Scientist: The target is Archease from Polyangium: MTPGPNGPRHSFEDHTAEVRLVLCAPTLPELFAEAGRALAELAVGEGTPLPEPTGEPVSISLTSVDRDALLVDWLNELVYHTEVDARAYVTFRFDELDQDHLVAQVRGAEVPGLRPLVKAATLHDVHITEDSNGYSVRVVLDI

The starting design is a 92-residue minibinder: GLEDLISDELTEEELYPILVAINIYEKFKRDLERRGSERAMEIARRYSLRFAYINLVDSGDPPAEEFLEKLGEALGVDLEEIKREREERDRR

In silico complex, binder last:
Amino acid sequence: MTPGPNGPRHSFEDHTAEVRLVLCAPTLPELFAEAGRALAELAVGEGTPLPEPTGEPVSISLTSVDRDALLVDWLNELVYHTEVDARAYVTFRFDELDQDHLVAQVRGAEVPGLRPLVKAATLHDVHITEDSNGYSVRVVLDI
Amino acid sequence: GLEDLISDELTEEELYPILVAINIYEKFKRDLERRGSERAMEIARRYSLRFAYINLVDSGDPPAEEFLEKLGEALGVDLEEIKREREERDRR
């Protein structure tokens, strides 16, 4: 835990064949948004500032079996759209987000040298926990 | 639909990722049919099979392997190519 304000944050824990994404945020929408930003960081390359979004929002509507699966569906939707659109998605607005459903508007930018490293977000050991400081989760990304 | 590929022999632990994988594919399919892109459909099919494989590979259970083979056939995606991708990753 870094000292200071309880804003959303993430980190990556590297492994030879996979990357573990570690997330925390004060609210569930901020957790999902931070997950999206983490994927964008991987797509543009660590240490590269995220680009300003351009173009029209993409609407994403998801229903899943539970909240943990919803987060994994969200990440996989973003990976998929990144590959299809050749864009890193960097801003996220949630019209709805509950235990098994979300509606979001996402905006991205074209990225020269886009790095499609992530093959999928997996369900392995995914469990969103909540305490008085907010939400946290770990997600294994298959590279 | 793809639900017809599910056998009674699958465990609850296997069914969970299978249901998620089917849900992912059906969502991608609806979006892509609206867009009319064959390239996007190919990506979606490969993605869906890869997702199912990654989440089921550790089971080692014959009903799960049978499901993956049937899914690959239904989607027109070569399961052996997906397996090779993971083998190459694990060696790096």

Where do they meet?

Colleague: Binder helices 1 and 2 lie against a target helix carrying Asp73, Asn76, Glu77 and Tyr80, and against the stretch from Lys119 to Leu123. Binder helix 4 reaches the target's Ala17, Asp142 and Ile143. These structures, and every verdict on binding, are computed predictions, not measurements. Each candidate is compared with the parent sequence, meaning the best design so far.

Scientist: What does K27R do?

Colleague: It gives a better predicted binder and is carried forward. In binder helix 1, Lys27 rests against target Leu62 and forms a salt bridge with Glu77. Arginine keeps both contacts and adds a bridge to target Asp73. Its broad guanidinium group probably suits a spot where two acids can share one positive side chain.

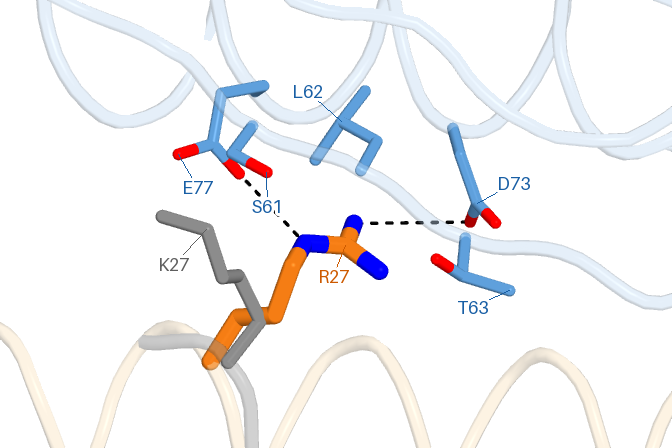
K27R, with the old side chain in gray, the new one in orange, and target residues including Leu62, Asp73 and Glu77 in blue. Each close-up shows one of several predicted models, with close polar atoms joined by dashes; the discussion ignores those that don't recur across predictions.

Scientist: And D31T, one turn along that helix?

Colleague: That candidate is expected to be a much weaker binder. In the parent sequence, Asp31 lies against target Tyr80 and hydrogen-bonds to it, whereas threonine makes no lasting target contact. Binder Arg27 and Arg35 also lose some packing. The short, branched side chain may be unable to reach the tyrosine.

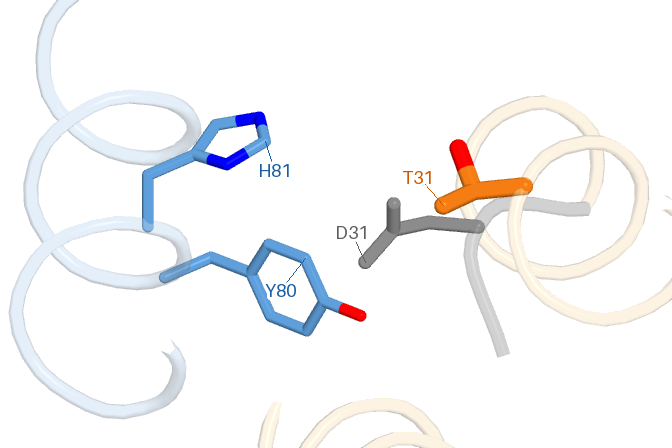
D31T beside target Tyr80 and His81.

Scientist: How does V20L/A44I fare?

Colleague: It is a far poorer predicted binder. Binder Val20 sits against target Leu123, while Ala44, in binder helix 2, just grazes target Tyr80. With both enlarged, the binder cannot be placed reliably on the target. Crowding is plausible, but neither substitution can be blamed individually.

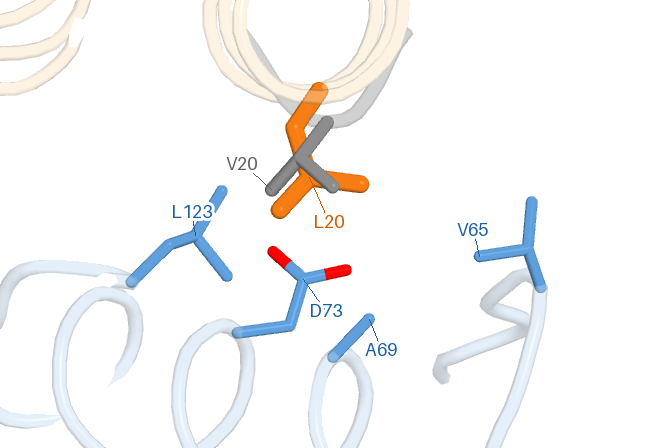
V20L with target Val65, Ala69, Asp73 and Leu123.

Scientist: What about D31H?

Colleague: A much weaker binder is expected. Histidine hydrogen-bonds to target Glu77 but gives up the contacts with Tyr80. Binder Tyr47 also trades target Asn76 for Glu83. Both replacements of Asp31 lose its bond to the target tyrosine, which suggests that this bond is valuable.

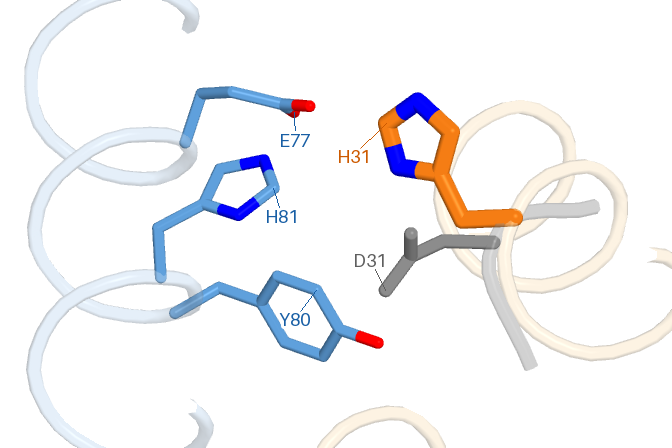
D31H near target Glu77, Tyr80 and His81.

Scientist: What happens with D90R in helix 4?

Colleague: It is expected to be a stronger binder, and Arg90 joins Arg27 in the parent sequence. Asp90 has no stable partner on the target, while arginine leans on target Ala17 and forms a salt bridge with Glu18. Binder Arg89 also gains contact with target Lys119. Reversing the charge appears to bring another target acid into the interface.

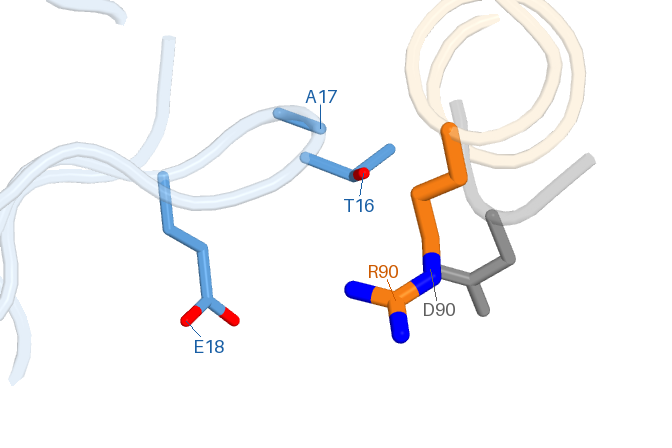
D90R with target Thr16, Ala17 and Glu18.

Scientist: And the pair Y16F/R89A?

Colleague: The pair makes a poorer predicted binder. In helix 1, Phe16 still touches target Val65 and Leu123, but without the hydroxyl it loses the hydrogen bond to Asp66. In helix 4, Ala89 gives up a salt bridge to target Asp142 and a hydrogen bond to the Ile143 backbone. Binder Arg50 picks up a bridge to that aspartate, apparently without making up the difference. Either substitution, or both, could be responsible.

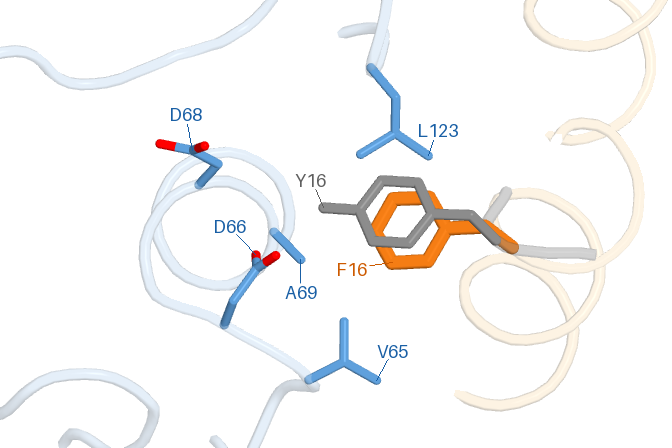
Y16F among target residues including Val65, Asp66 and Leu123.

Scientist: How does Y47N compare?

Colleague: Predicted binding is about the same, and the parent sequence stays. Tyr47, in binder helix 2, hydrogen-bonds to target Asn76 and contacts Val79 and Ala120. Asparagine only brushes target Tyr80 and Glu83. Meanwhile, binder Arg39 gains hydrogen bonds to the backbone of target Glu83 and Val84, which may offset the loss of the ring.

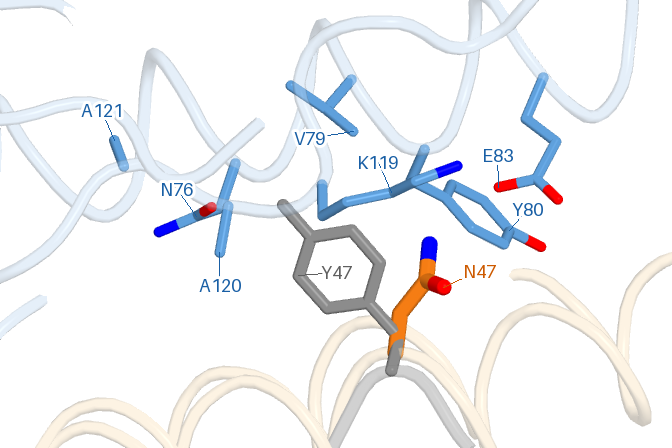
Y47N with target residues including Asn76, Val79, Tyr80 and Glu83.

Scientist: What comes of F51Y?

Colleague: A much poorer predicted binder. Either ring on helix 2 sits against target Val72, Asn76 and Leu123, and the small shifts elsewhere do not explain so large a drop. One possibility is that the added hydroxyl is buried in a largely nonpolar spot without a hydrogen-bond partner.

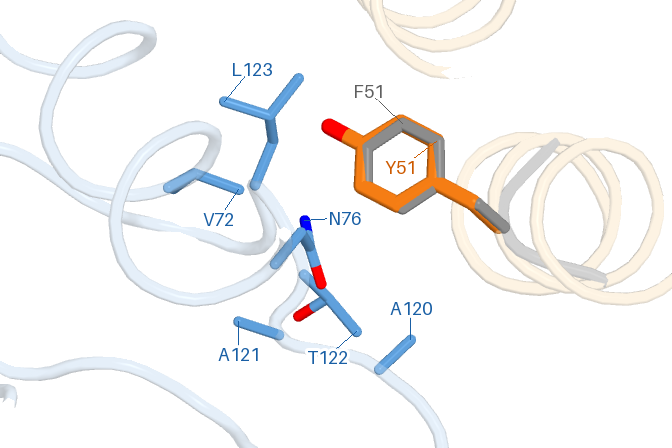
F51Y with target residues including Val72, Asn76 and Leu123.

Scientist: And N55Q, farther along helix 2?

Colleague: This candidate is expected to be a weaker binder. Like asparagine, glutamine touches target Thr122 and Leu123 and hydrogen-bonds to the Leu123 backbone. Binder Tyr47 loses target Ala120, while binder Arg39 gains backbone bonds. The contacts give no clear cause, though fitting an extra methylene into the same arrangement may introduce strain.

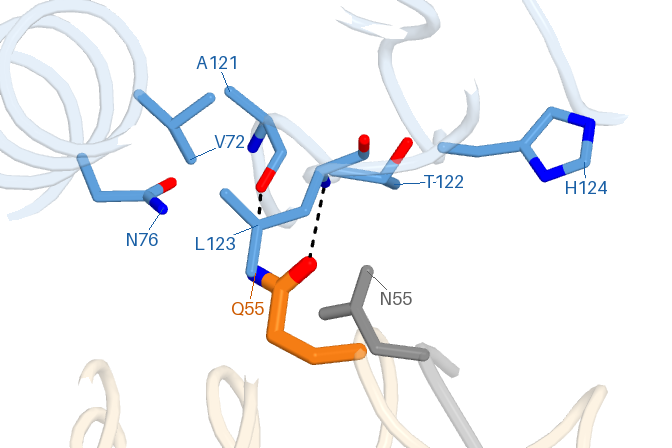
N55Q near target residues including Thr122, Leu123 and His124.

Scientist: What does R89D do?

Colleague: It yields a poorer predicted binder. Aspartate forms a salt bridge with target Lys119, but loses arginine's bridge to Asp142 and its packing and backbone bond at Ile143. It also puts a negative charge near the target's acidic end, which seems better served by a long, positive side chain.

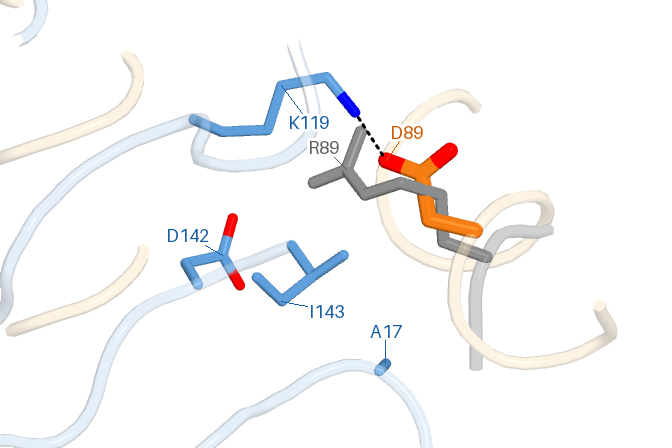
R89D with target Ala17, Lys119, Asp142 and Ile143.

Scientist: How about I24Q in helix 1?

Colleague: A stronger binder is expected, so Gln24 enters the parent sequence. Ile24 rests against target Asn76, whereas glutamine hardly reaches it, and binder Tyr47 loses contact with target Ala120. These contacts do not account for the gain. A polar side chain may simply be more comfortable beside target Asp73 and Asn76.

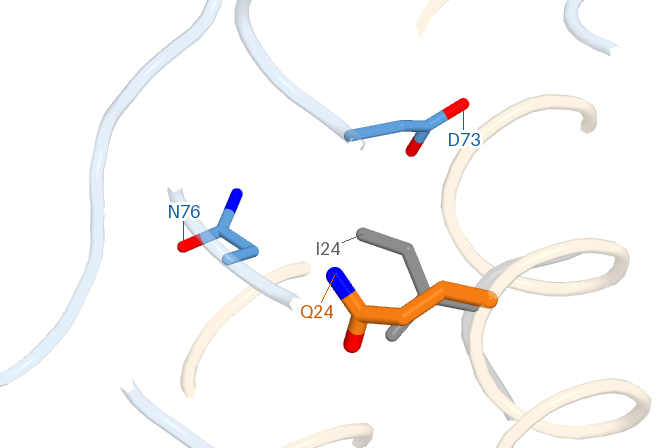
I24Q beside target Asp73 and Asn76.

Scientist: And F28D?

Colleague: It is expected to be a far weaker binder. Phe28, in binder helix 1, lies against target Glu77 and Tyr80, and with aspartate there is no dependable model of the complex. Removing an aromatic surface while placing an acid next to a target glutamate is probably costly on both counts.

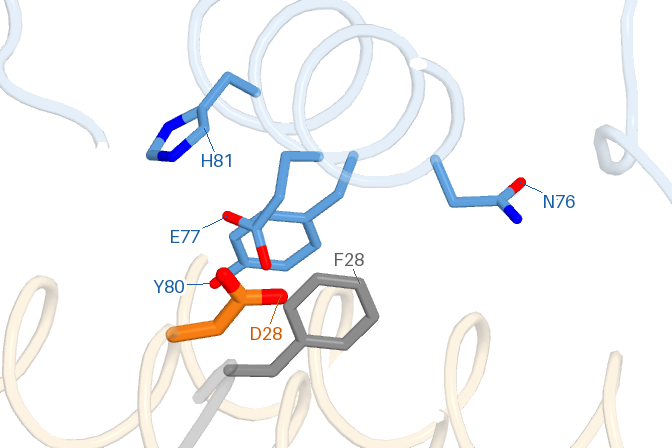
F28D laid onto the parent sequence's pose, with target Asn76, Glu77, Tyr80 and His81.

Scientist: What is the result for I43M?

Colleague: The candidate is a poorer predicted binder. Ile43, in binder helix 2, contacts target Tyr80, Glu83 and Val84, and methionine keeps only the latter two. Binder Tyr47 also leaves target Asn76 for Tyr80 and Glu83, so the longer side chain may be disturbing its neighbor.

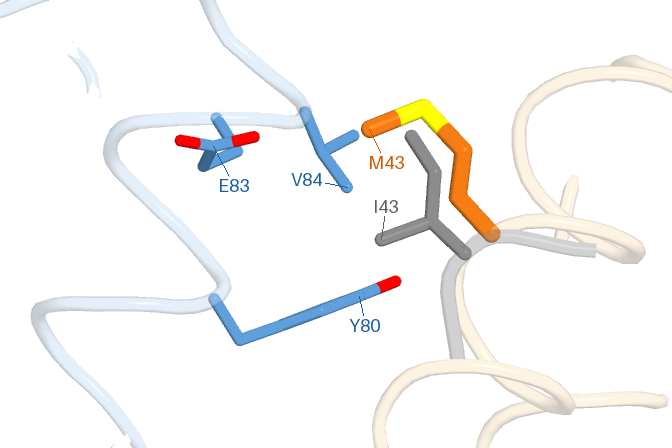
I43M with target Tyr80, Glu83 and Val84.

Scientist: What about L32A/Y47F?

Colleague: Together they give a better predicted binder, and both are kept. Position 32, in binder helix 1, only skims target Tyr80 with either side chain. Phe47 loses the hydrogen bond to target Asn76 but still lies against Asn76 and Val79, and touches Ala120 in place of Lys119. The backbone of binder Phe28 gains a hydrogen bond to target Tyr80, while binder Phe51 loses contact with target Asn76. The helices may settle more favorably, but neither substitution can take the credit alone.

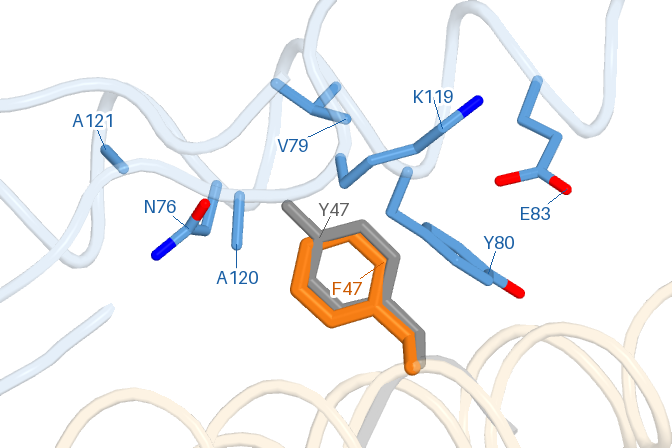
Y47F with target residues including Asn76, Val79, Lys119 and Ala120.

Scientist: How does I43A fare?

Colleague: It is a comparable predicted binder, so Ile43 stays. Alanine makes only glancing contact with target Tyr80, Glu83 and Val84, suggesting that isoleucine's packing there adds little. This position seems to accept a smaller side chain more readily than the longer methionine.

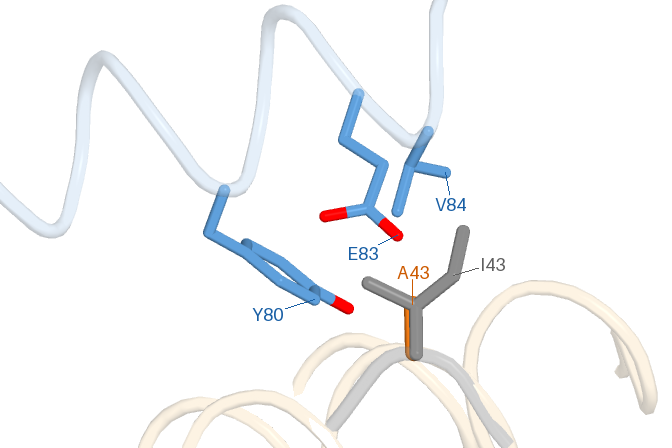
I43A beside target Tyr80, Glu83 and Val84.

Scientist: And R92S?

Colleague: Expected binding is essentially unchanged, and the substitution is not kept. Both arginine and serine, at the binder's C-terminal tip, scarcely reach target Thr16, so there is probably little to lose or gain.

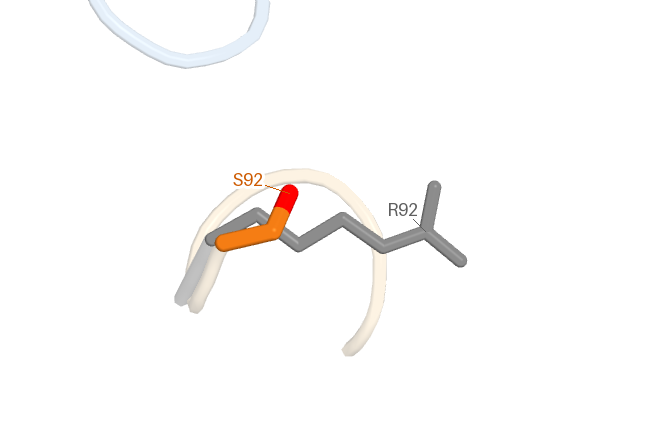
R92S, with no target residue close enough to be drawn.

Scientist: What does F47N/N55D do?

Colleague: It is expected to bind about as well as the parent sequence, which is retained. Asn47 exchanges the ring's contacts with target Asn76, Val79 and Ala120 for a hydrogen bond to Glu83. Asp55 keeps a bond to the backbone of target Leu123 and adds contact with Thr122, while binder Arg50 loses its bond to the backbone of target Lys119. Gains and losses may cancel, though the separate effects are unknown.

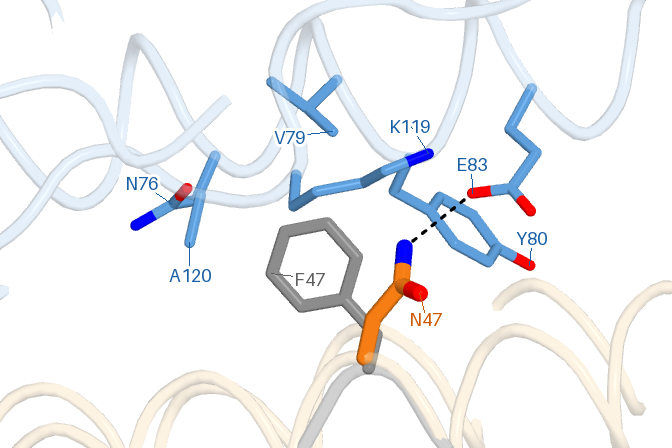
F47N with target residues including Asn76, Val79, Glu83 and Ala120.

Scientist: Which design ranks highest overall?

Colleague: The one carrying I24Q/K27R/L32A/Y47F/D90R. It is a far better predicted binder than the starting design, and its interface is modeled with confidence. Its sequence is: GLEDLISDELTEEELYPILVAINQYERFKRDAERRGSERAMEIARRFSLRFAYINLVDSGDPPAEEFLEKLGEALGVDLEEIKREREERRRR

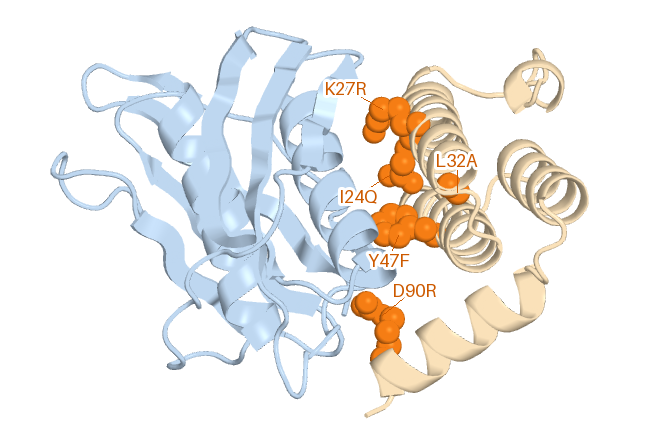
The whole final complex, with the target in pale blue, the binder in pale orange, and side chains that differ from the start as orange spheres.

Scientist: So what does this target want from a binder?

Colleague: The predictions favor arginines facing its acids. Binder Arg27 spans target Asp73 and Glu77, Arg89 pairs with target Asp142, and Arg90 with target Glu18. Binder Arg35 and Arg86 add bridges to target Asp85 and Asp142, respectively, although no candidate varies them.

They also favor aromatic packing, with binder Phe28 against target Tyr80 and binder Phe51 against target Val72 and Leu123. Binder Tyr16 and Val20 cover that leucine too. Among polar contacts, binder Asp31 is preferred beside target Tyr80, and a short side chain such as asparagine at binder position 55 suits the backbone of target Leu123. Glutamine ranks above isoleucine at binder position 24, and Ala32 with Phe47 is favored as a pair. There is some freedom in the binder, since position 47 tolerates asparagine, 43 alanine and 92 serine.

The binder changes that the predictions argue against are an acid at 28 or 89, threonine or histidine at 31, a hydroxyl on the ring at 51, and longer side chains at 43 or 55. They also disfavor enlarging 20 and 44 together, or removing the Tyr16 hydroxyl along with the Arg89 side chain.